# Designing a minibinder against Microbacterium dienelactone hydrolase

The target is dienelactone hydrolase from Microbacterium.

Target sequence: MQAAGLHTLRFTFPYLEAGRRMPGPAAHAMLTWRAVIAAARERGSGSVVACGKSYGGRMASMAAAEEAGLDVDALVYLGYPLHQPGKPEKPRVEHLPAVAQPQLFVEGTNDPFVQPLSQLEDAVASCQNATIVWIEGGGHSFEVKGRKRAADEIGAELAPLVARFVLSGFVIDASMQGASGKDAEGDA

Starting binder: MLLATIYISASESKEDDAMVGSISKIVKSKKEANEYLKSFAESVVKKLEEAGFPAKGKFNEKKGEYIARKQYDDDTEYILSFRLEIEEV

Predicted complex (target, then binder):
């Protein structure tokens, strides 16, 4: 850390950092996930599933891929931000093969963060245990053309999918894949 | 059986969440779900404090929520919120 005065970073800078600045967004997010998981494990022997939306999901996957790991039974990503929109040559996938837990990717087929869709399929195929459930027509926040609903209604449609994943022992069966998208398909 | 889901939001601003996630646990009753929310949120806040990032928490039992806040400076406030949802299974 460099300030205007060189290693004035001396022993007084810890107070400045503690008082005025947070860790970088990634470090703070991963620290929060670790605190959350530790608290969950201290309180029970049941299943613990980390479910993150967008950036939060990616940070959980990063923490799970570290050598120390993340003490969860499974991870669920709602809109994993595979790459910056329009930048598929810079995917955020290098850590995913190191994640040992079951991983569920819930993704909209119109999400600009995952175009082309085959890129996510390839990344998921590289994982130890991962599955994609596609939300046909969904964007990054799962908005669907022709089914305009508030964000809370979209969340209510996704929650049963996550619950079934958890209750099934982290297995995706045919009744879960494409359920919301394929059932609406009438003109094929 | 009941599926207790705690939705966790953490942000550095007052407008939008910077991080959104959830954690789920299977519990036997609504009483256990409510106890889980309170003790869970308190433990997370304590662990963050031990890591050098204290935040002041407030539990609202009727709303099923717990919100912890820390003002770092005039432009930055860390807000960590926990909200409980219960689904029969």
């Amino acid at each position: 850390m460099q300030a205007a005065g060189l290693h004035t970073l001396r022993f007084t800078f810890p107070y400045l950092e503690a008082g005025r600045r947070m860790p970088g967004p990634a470090a703070h997010a991963m620290l929060t996930w670790r605190a959350v998981i530790a608290a969950a494990r201290e309180r029970g022997s049941g299943s613990v599933v980390a479910c993150g939306k967008s950036y939060g999901g990616r940070m959980a996957s990063m923490a799970a891929a570290e050598e120390a790991g993340l003490d969860v039974d499974a991870l669920v990503y709602l809109g994993y931000p595979l790459h910056q929109p329009g930048k598929p040559e810079k995917p955020r996938v290098e850590h995913l093969p190191a994640v040992a837990q079951p991983q569920l990717f819930v993704e909209g087929t119109n999400d600009p963060f995952v175009q082309p869709l085959s890129q996510l399929e390839d990344a998921v195929a590289s994982c130890q245990n991962a599955t994609i459930v596609w939300i046909e027509g969904g964007g990054h926040s799962f908005e669907v053309k022709g089914r305009k609903r508030a964000a809370d209604e979209i969340g209510a449609e996704l929650a049963p999918l996550v619950a079934r994943f958890v209750l099934s022992g982290f297995v995706i069966d045919a009744s879960m894949q494409g359920a919301s998208g394929k059932d609406a398909e009438g003109d094929a | 059986m009941l599926l207790a889901t705690i939705y966790i939001s953490a942000s550095e601003s007052k407008e939008d969440d910077a991080m959104v996630g959830s954690i789920s646990k299977i519990v036997k009753s609504k009483k256990e779900a409510n106890e889980y929310l309170k003790s869970f949120a308190e433990s997370v806040v304590k662990k963050l404090e031990e890591a050098g990032f204290p935040a002041k928490g407030k539990f609202n039992e009727k709303k099923g929520e717990y919100i912890a806040r820390k003002q770092y400076d005039d432009d930055t406030e860390y807000i960590l919120s926990f909200r409980l949802e219960i689904e029969e299974v």

Every structure and outcome here is a computational prediction, and none has been tested at the bench.

## The binder's helix and neighboring strands

With Ser24Ile, Ser43Leu and Val44Asp, the binder is predicted to rank far below the starting sequence, which remains the working design. Originally, binder Ser43 hydrogen-bonds to target Arg43, and Val44 rests against target Ala35 and Val36. The mutant has no reliable pose. Burying a charge at position 44 is a plausible cause, though the three mutations cannot be separated.

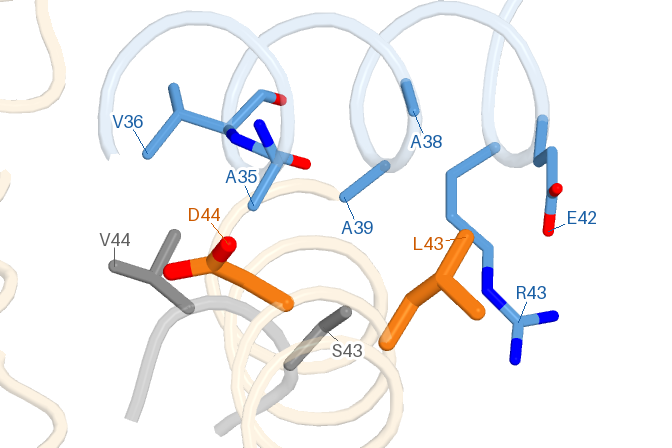
Ser43Leu and Val44Asp near target Ala35, Val36 and Arg43, with old side chains gray, new ones orange and target residues blue. Here and below, any dashes link polar atoms that lie close in one sampled model; the text follows the consensus of the predictions, so the two can differ.

The Tyr72Phe mutant's predicted affinity stays about level with the working design, and the mutation is not kept. The binder sits differently, with the ring moving from target Met22 to target Ala27, His28 and Leu31. The hydroxyl therefore looks dispensable in this background.

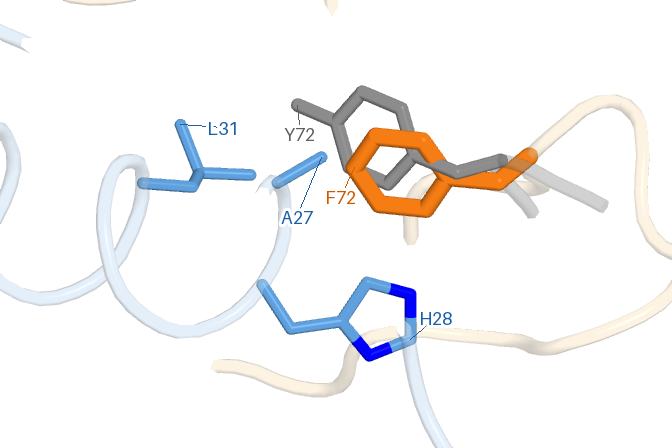
Tyr72Phe beside target Ala27, His28 and Leu31, with the old binder laid onto the new pose.

In the Val44Phe mutant, predicted recognition of the target is far poorer. Valine fits against target Ala35 and Val36, whereas phenylalanine leaves the binder without a convincing placement. Both are hydrophobic, so the ring is probably too large for this spot.

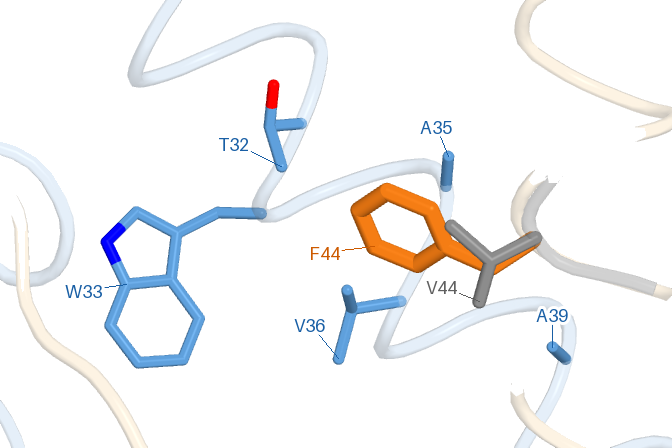
Val44Phe laid onto the earlier pose, near target Thr32, Ala35 and Val36.

Glu15Val and Ser39Met are expected to tighten binding, and this mutant becomes the working design. Binder Ser39 gives up its hydrogen bonding to target Arg43, as does Ser43, and neither new side chain makes a steady contact. In the shifted pose, however, binder Glu12 hydrogen-bonds to target His28 and binder Met19 reaches target Trp33. The benefit may be indirect, and neither mutation can claim it alone.

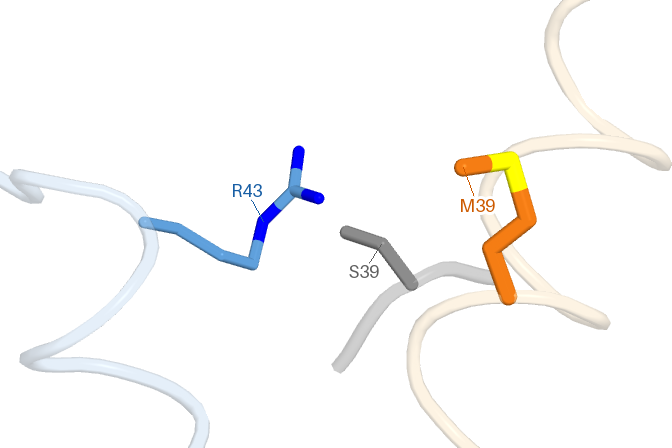
Ser39Met next to target Arg43.

With Ile8Ala, Glu12Ile and Leu80His, predicted binding falls below that of the working design. Ala8 only grazes target Val36, which the longer isoleucine covers. Ile12 and His80 both lie against target His28, but isoleucine cannot supply glutamate's hydrogen bond. Binder Tyr78 also loses its bond to target Thr32. Any of these losses could contribute.

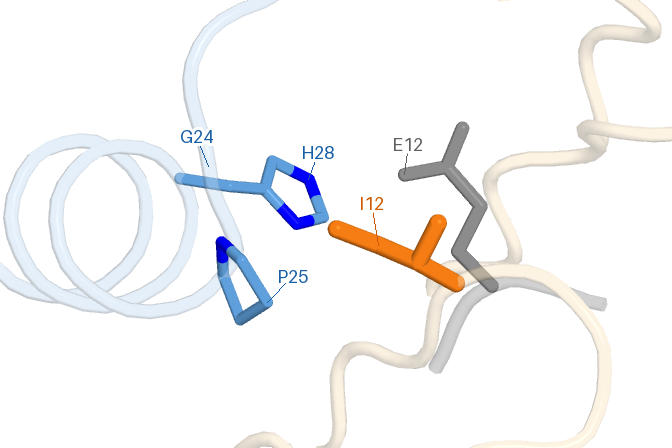
Glu12Ile near target Pro25 and His28, with the old binder laid onto the new pose.

The computed affinity of the Met19Thr and Leu48Phe mutant sinks far below the working design. Beforehand, binder Met19 touches target Thr32 and Trp33, and Leu48 touches target Leu31 and Ala35. Afterward, no dependable pose emerges. Lost reach at position 19 or crowding at 48 could be responsible.

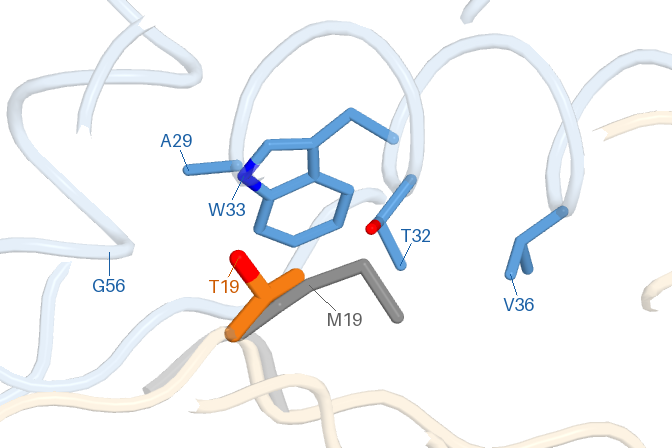
Met19Thr laid onto the earlier pose, near target Thr32 and Trp33.

In the mutant carrying Ala18Arg, Phe40Tyr and Leu80Val, modelled recognition is much poorer. Tyr40 keeps phenylalanine's packing against target Val36, Ala39 and Ala40 and adds a hydrogen bond to the backbone of that valine. Arg18 and Val80 make little contact, while the shifted binder loses the Glu12 hydrogen bond and Tyr72 packing at target His28. A new hydrogen bond evidently does not guarantee a better interface.

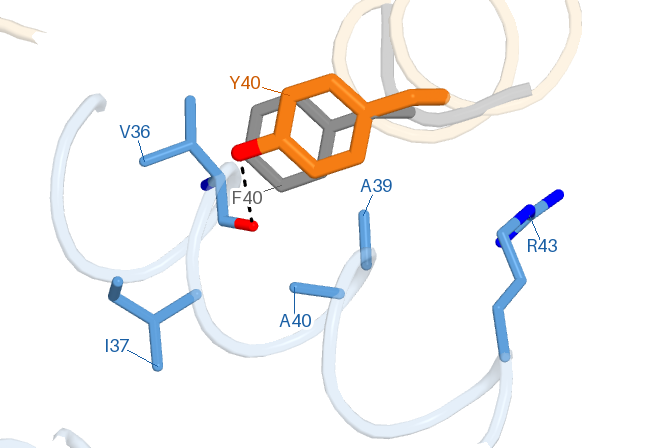
Phe40Tyr near target Val36, Ala39 and Ala40, with the old binder laid onto the new pose.

Lys47Asp is expected to leave the binder holding the target far less tightly. Lysine lays its long chain across target Ala35, Ala38 and Ala39 and forms a salt bridge with target Glu42. The mutant cannot be placed with confidence, probably because aspartate is too short for that packing and repels the glutamate.

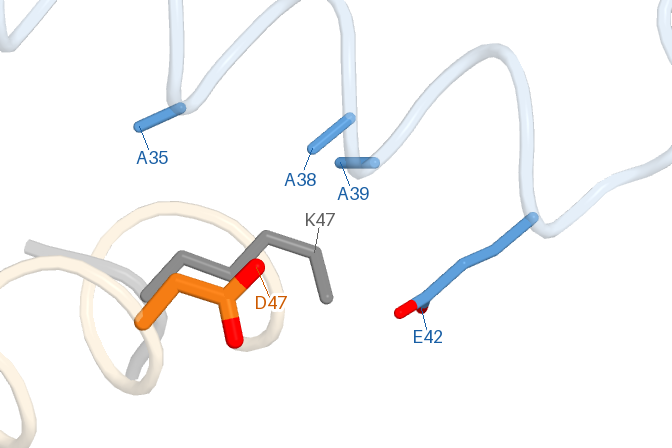
Lys47Asp laid onto the earlier pose, facing target Ala35, Ala38, Ala39 and Glu42.

With Val44Glu, Tyr72His and Tyr78Trp, the binder is predicted to rank far below the working design. There, both binder tyrosines lean on target His28, and Tyr78 hydrogen-bonds to target Thr32. The mutant has no settled pose. It alters both rings and puts a charge where valine meets target Ala35 and Val36, so the blame may be shared.

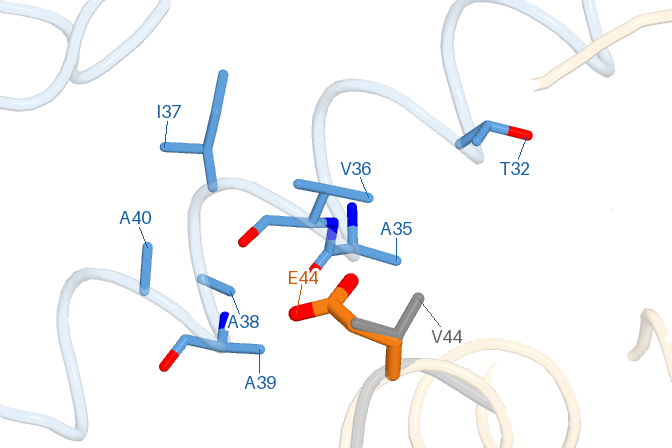
Val44Glu laid onto the earlier pose, near target Ala35, Val36 and Ala39.

## The binder's second strand and helix face

The Val20Met mutant's predicted affinity rises, making it the new working design. Valine contacts target Lys53, while methionine, in a shifted pose, only brushes target Arg10, Pro14 and Cys51. These contacts do not explain the gain.

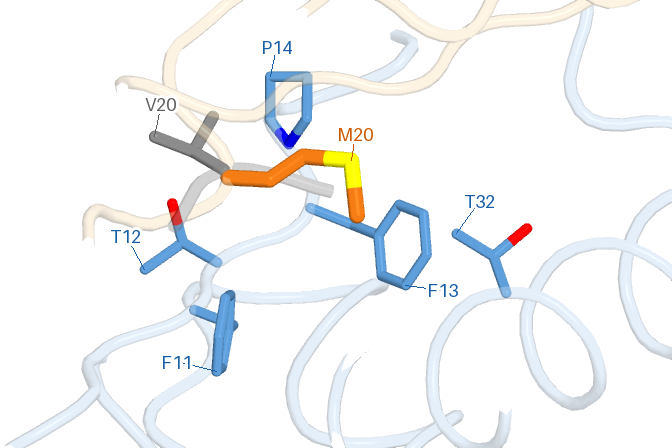
Val20Met near target Phe13, Pro14 and Thr32, with the old binder laid onto the new pose.

In the mutant with Ser11Thr, Ser22Glu and Asn34Leu, predicted recognition is poorer. Binder Ser22 only skims target Arg10 and Phe11, whereas Glu22 forms a salt bridge with that arginine. Binder positions 11 and 34 have no steady contact before or after. The pose shifts, but the contacts offer no clear reason for the decline.

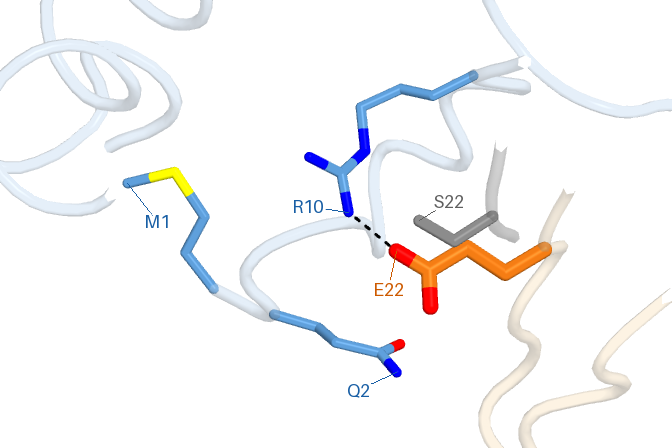
Ser22Glu with target Met1, Gln2 and Arg10.

Val44Tyr is expected to weaken binding greatly. Valine's fit against target Ala35 and Val36 gives way to an uncertain pose. As with phenylalanine, the mutation stands alone, which strengthens the inference that an aromatic ring has no room here.

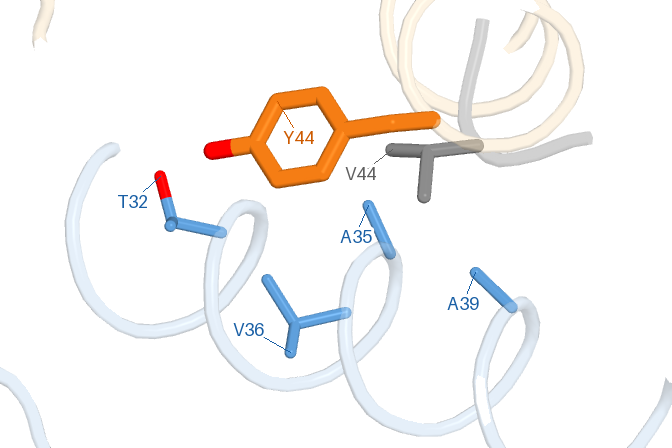
Val44Tyr among target Thr32, Ala35, Val36 and Ala39.

With Thr5Leu, Glu12Leu and Ser24Glu, predicted binding drops far below that of the working design. The shifted binder gains contacts: Leu5 meets target Ala163, and Glu24 hydrogen-bonds to target Ser47. But position 12 trades its hydrogen bond with target His28 for packing on target Pro25, and binder Ser43 loses a bond to target Glu42. Those losses may outweigh the additions.

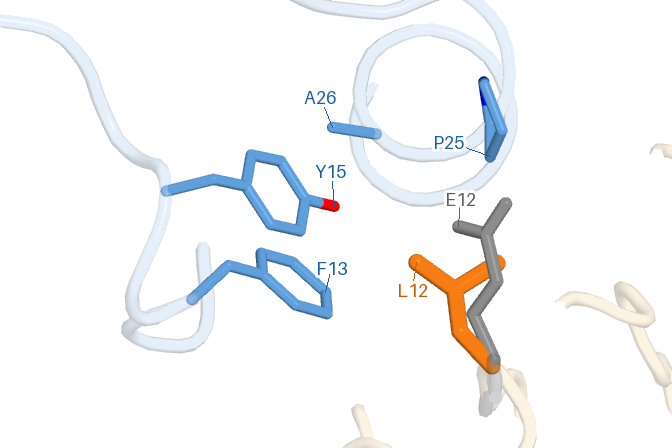
Glu12Leu near target Tyr15, Pro25 and Ala26, with the old binder laid onto the new pose.

The modelled affinity of the Ser24Glu and Tyr36Phe mutant sinks below the working design. Neither original residue has a steady partner. After a shift in pose, Glu24 lightly touches target His7 and Phe36 rests on target Arg43, which leaves the loss unexplained.

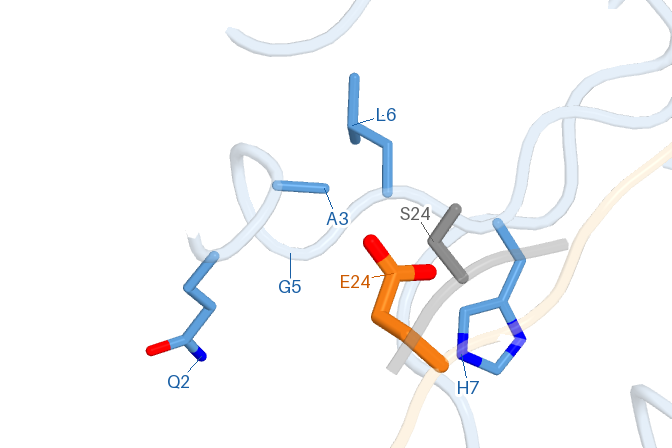
Ser24Glu near target Gly5, Leu6 and His7.

## Aromatic contacts and the binder's sheet

In the Asp17Pro and Tyr72Glu mutant, computed recognition is far poorer. Binder position 17 lies in a loop, with no steady target contact either way. Replacing Tyr72 removes its packing against target His28, and the hydrogen bonds from binder Glu12 to that histidine and from binder Tyr78 to target Thr32 also disappear.

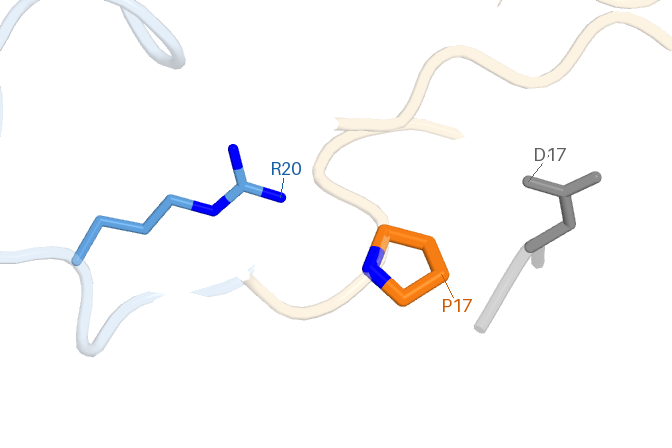
Asp17Pro near target Arg20, with the old binder laid onto the new pose.

Phe40Asp and Ala51Ser are expected to loosen binding sharply. In the working design, Phe40 covers target Ala39 and Ala40, while Ala51 just reaches target Leu31. The mutant yields no trustworthy pose. Swapping a ring for a charge against nonpolar surface seems the likelier cause, though it is not isolated.

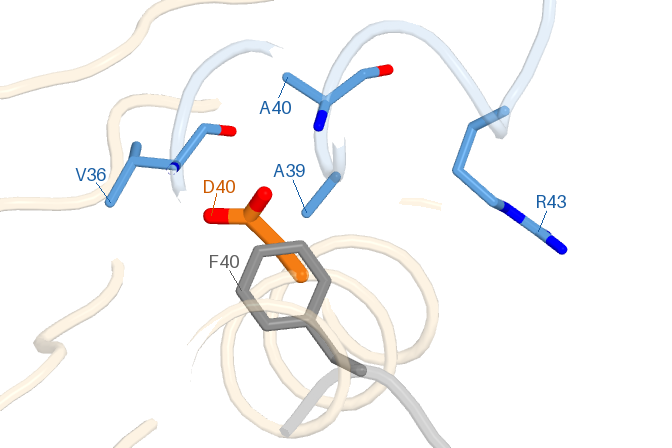
Phe40Asp beside target Val36, Ala39, Ala40 and Arg43.

With Tyr72Glu alone, the binder is predicted to rank far below the working design. Position 72 again lets go of target His28, and binder Glu12 and Tyr78 lose the same hydrogen bonds, so the damage does not require Asp17Pro. Since phenylalanine is tolerated in the starting design, the ring probably helps seat this part of the sheet.

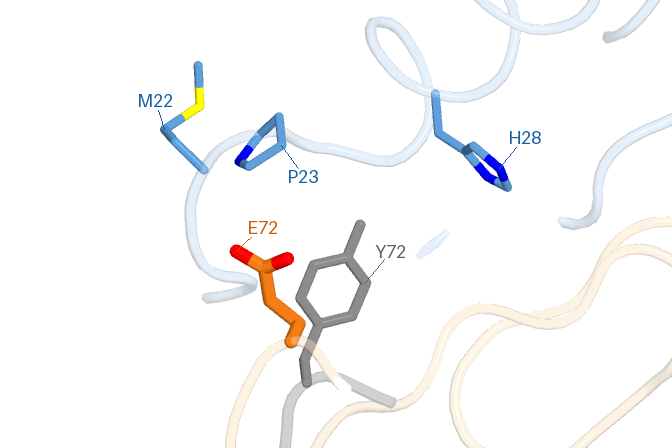
Tyr72Glu near target Met22, Pro23 and His28.

The predicted affinity of the Met19Ser, Ser24Glu and Ile26Lys mutant rises above the working design, and all three mutations are kept. By this stage Met19 has no steady contact, and Ser19 only grazes target Trp33, Lys53 and Gly56. Glu24 and Lys26 have no regular partners. The pose shifts, however, so that binder Met20 settles against target Thr32 and Trp33. That packing may explain the gain, which cannot be assigned to any one mutation.

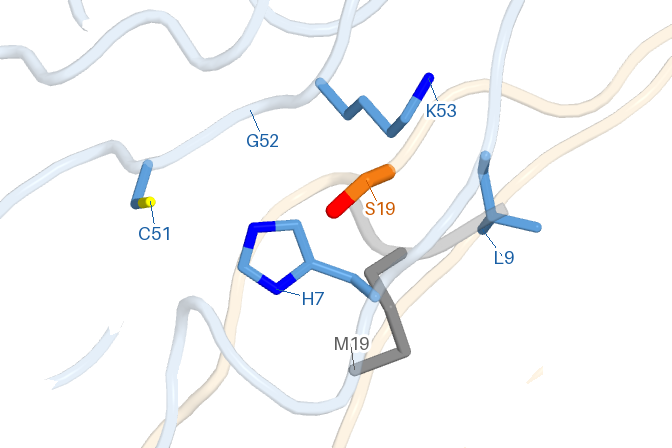
Met19Ser near target Cys51, Gly52 and Lys53, with the old binder laid onto the new pose.

## The interface as a whole

This last mutant is the best design overall and is predicted to bind far better than the start. It carries Glu15Val, Met19Ser, Val20Met, Ser24Glu, Ile26Lys and Ser39Met.

Final binder: MLLATIYISASESKVDDASMGSIEKKVKSKKEANEYLKMFAESVVKKLEEAGFPAKGKFNEKKGEYIARKQYDDDTEYILSFRLEIEEV

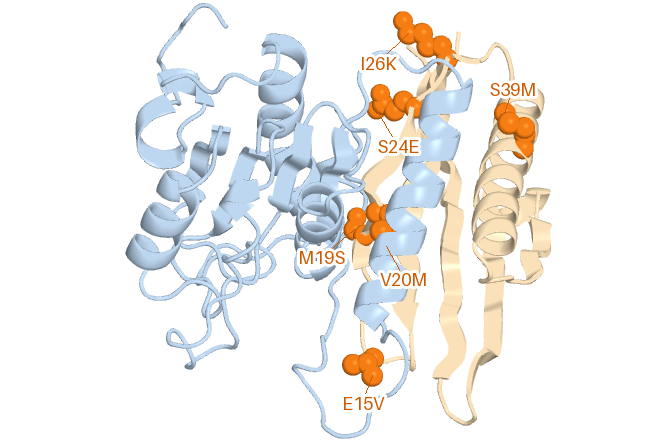
The final complex, with the target pale blue, the binder pale orange and side chains that differ from the start as orange spheres.

The predictions favor a binder that covers the target helix from His28 to Arg43, with close nonpolar packing in the middle and polar contacts at the ends. On the binder's helix, single mutations argue for a small hydrophobic residue at 44 and a long, positive one at 47 that can reach target Glu42. Hydrophobic binder residues Ile8, Met39, Phe40, Leu48 and Phe53 extend the packing, and Ser43 hydrogen-bonds to target Arg43, though none of these is tested alone.

On the binder's sheet, the predictions favor an aromatic ring at 72 against target His28 and methionine at 20, which ends up on target Ala29, Thr32 and Trp33. Binder Glu12 and Tyr78 appear worth preserving for their hydrogen bonds to target His28 and Thr32, respectively.

They disfavor aromatic bulk at binder position 44 and acidic residues at 47 and 72, and probably at 40 and 44 too. Extra contacts at the periphery are no reason in themselves to keep a mutation, since several mutants gain them and are still predicted to bind less well.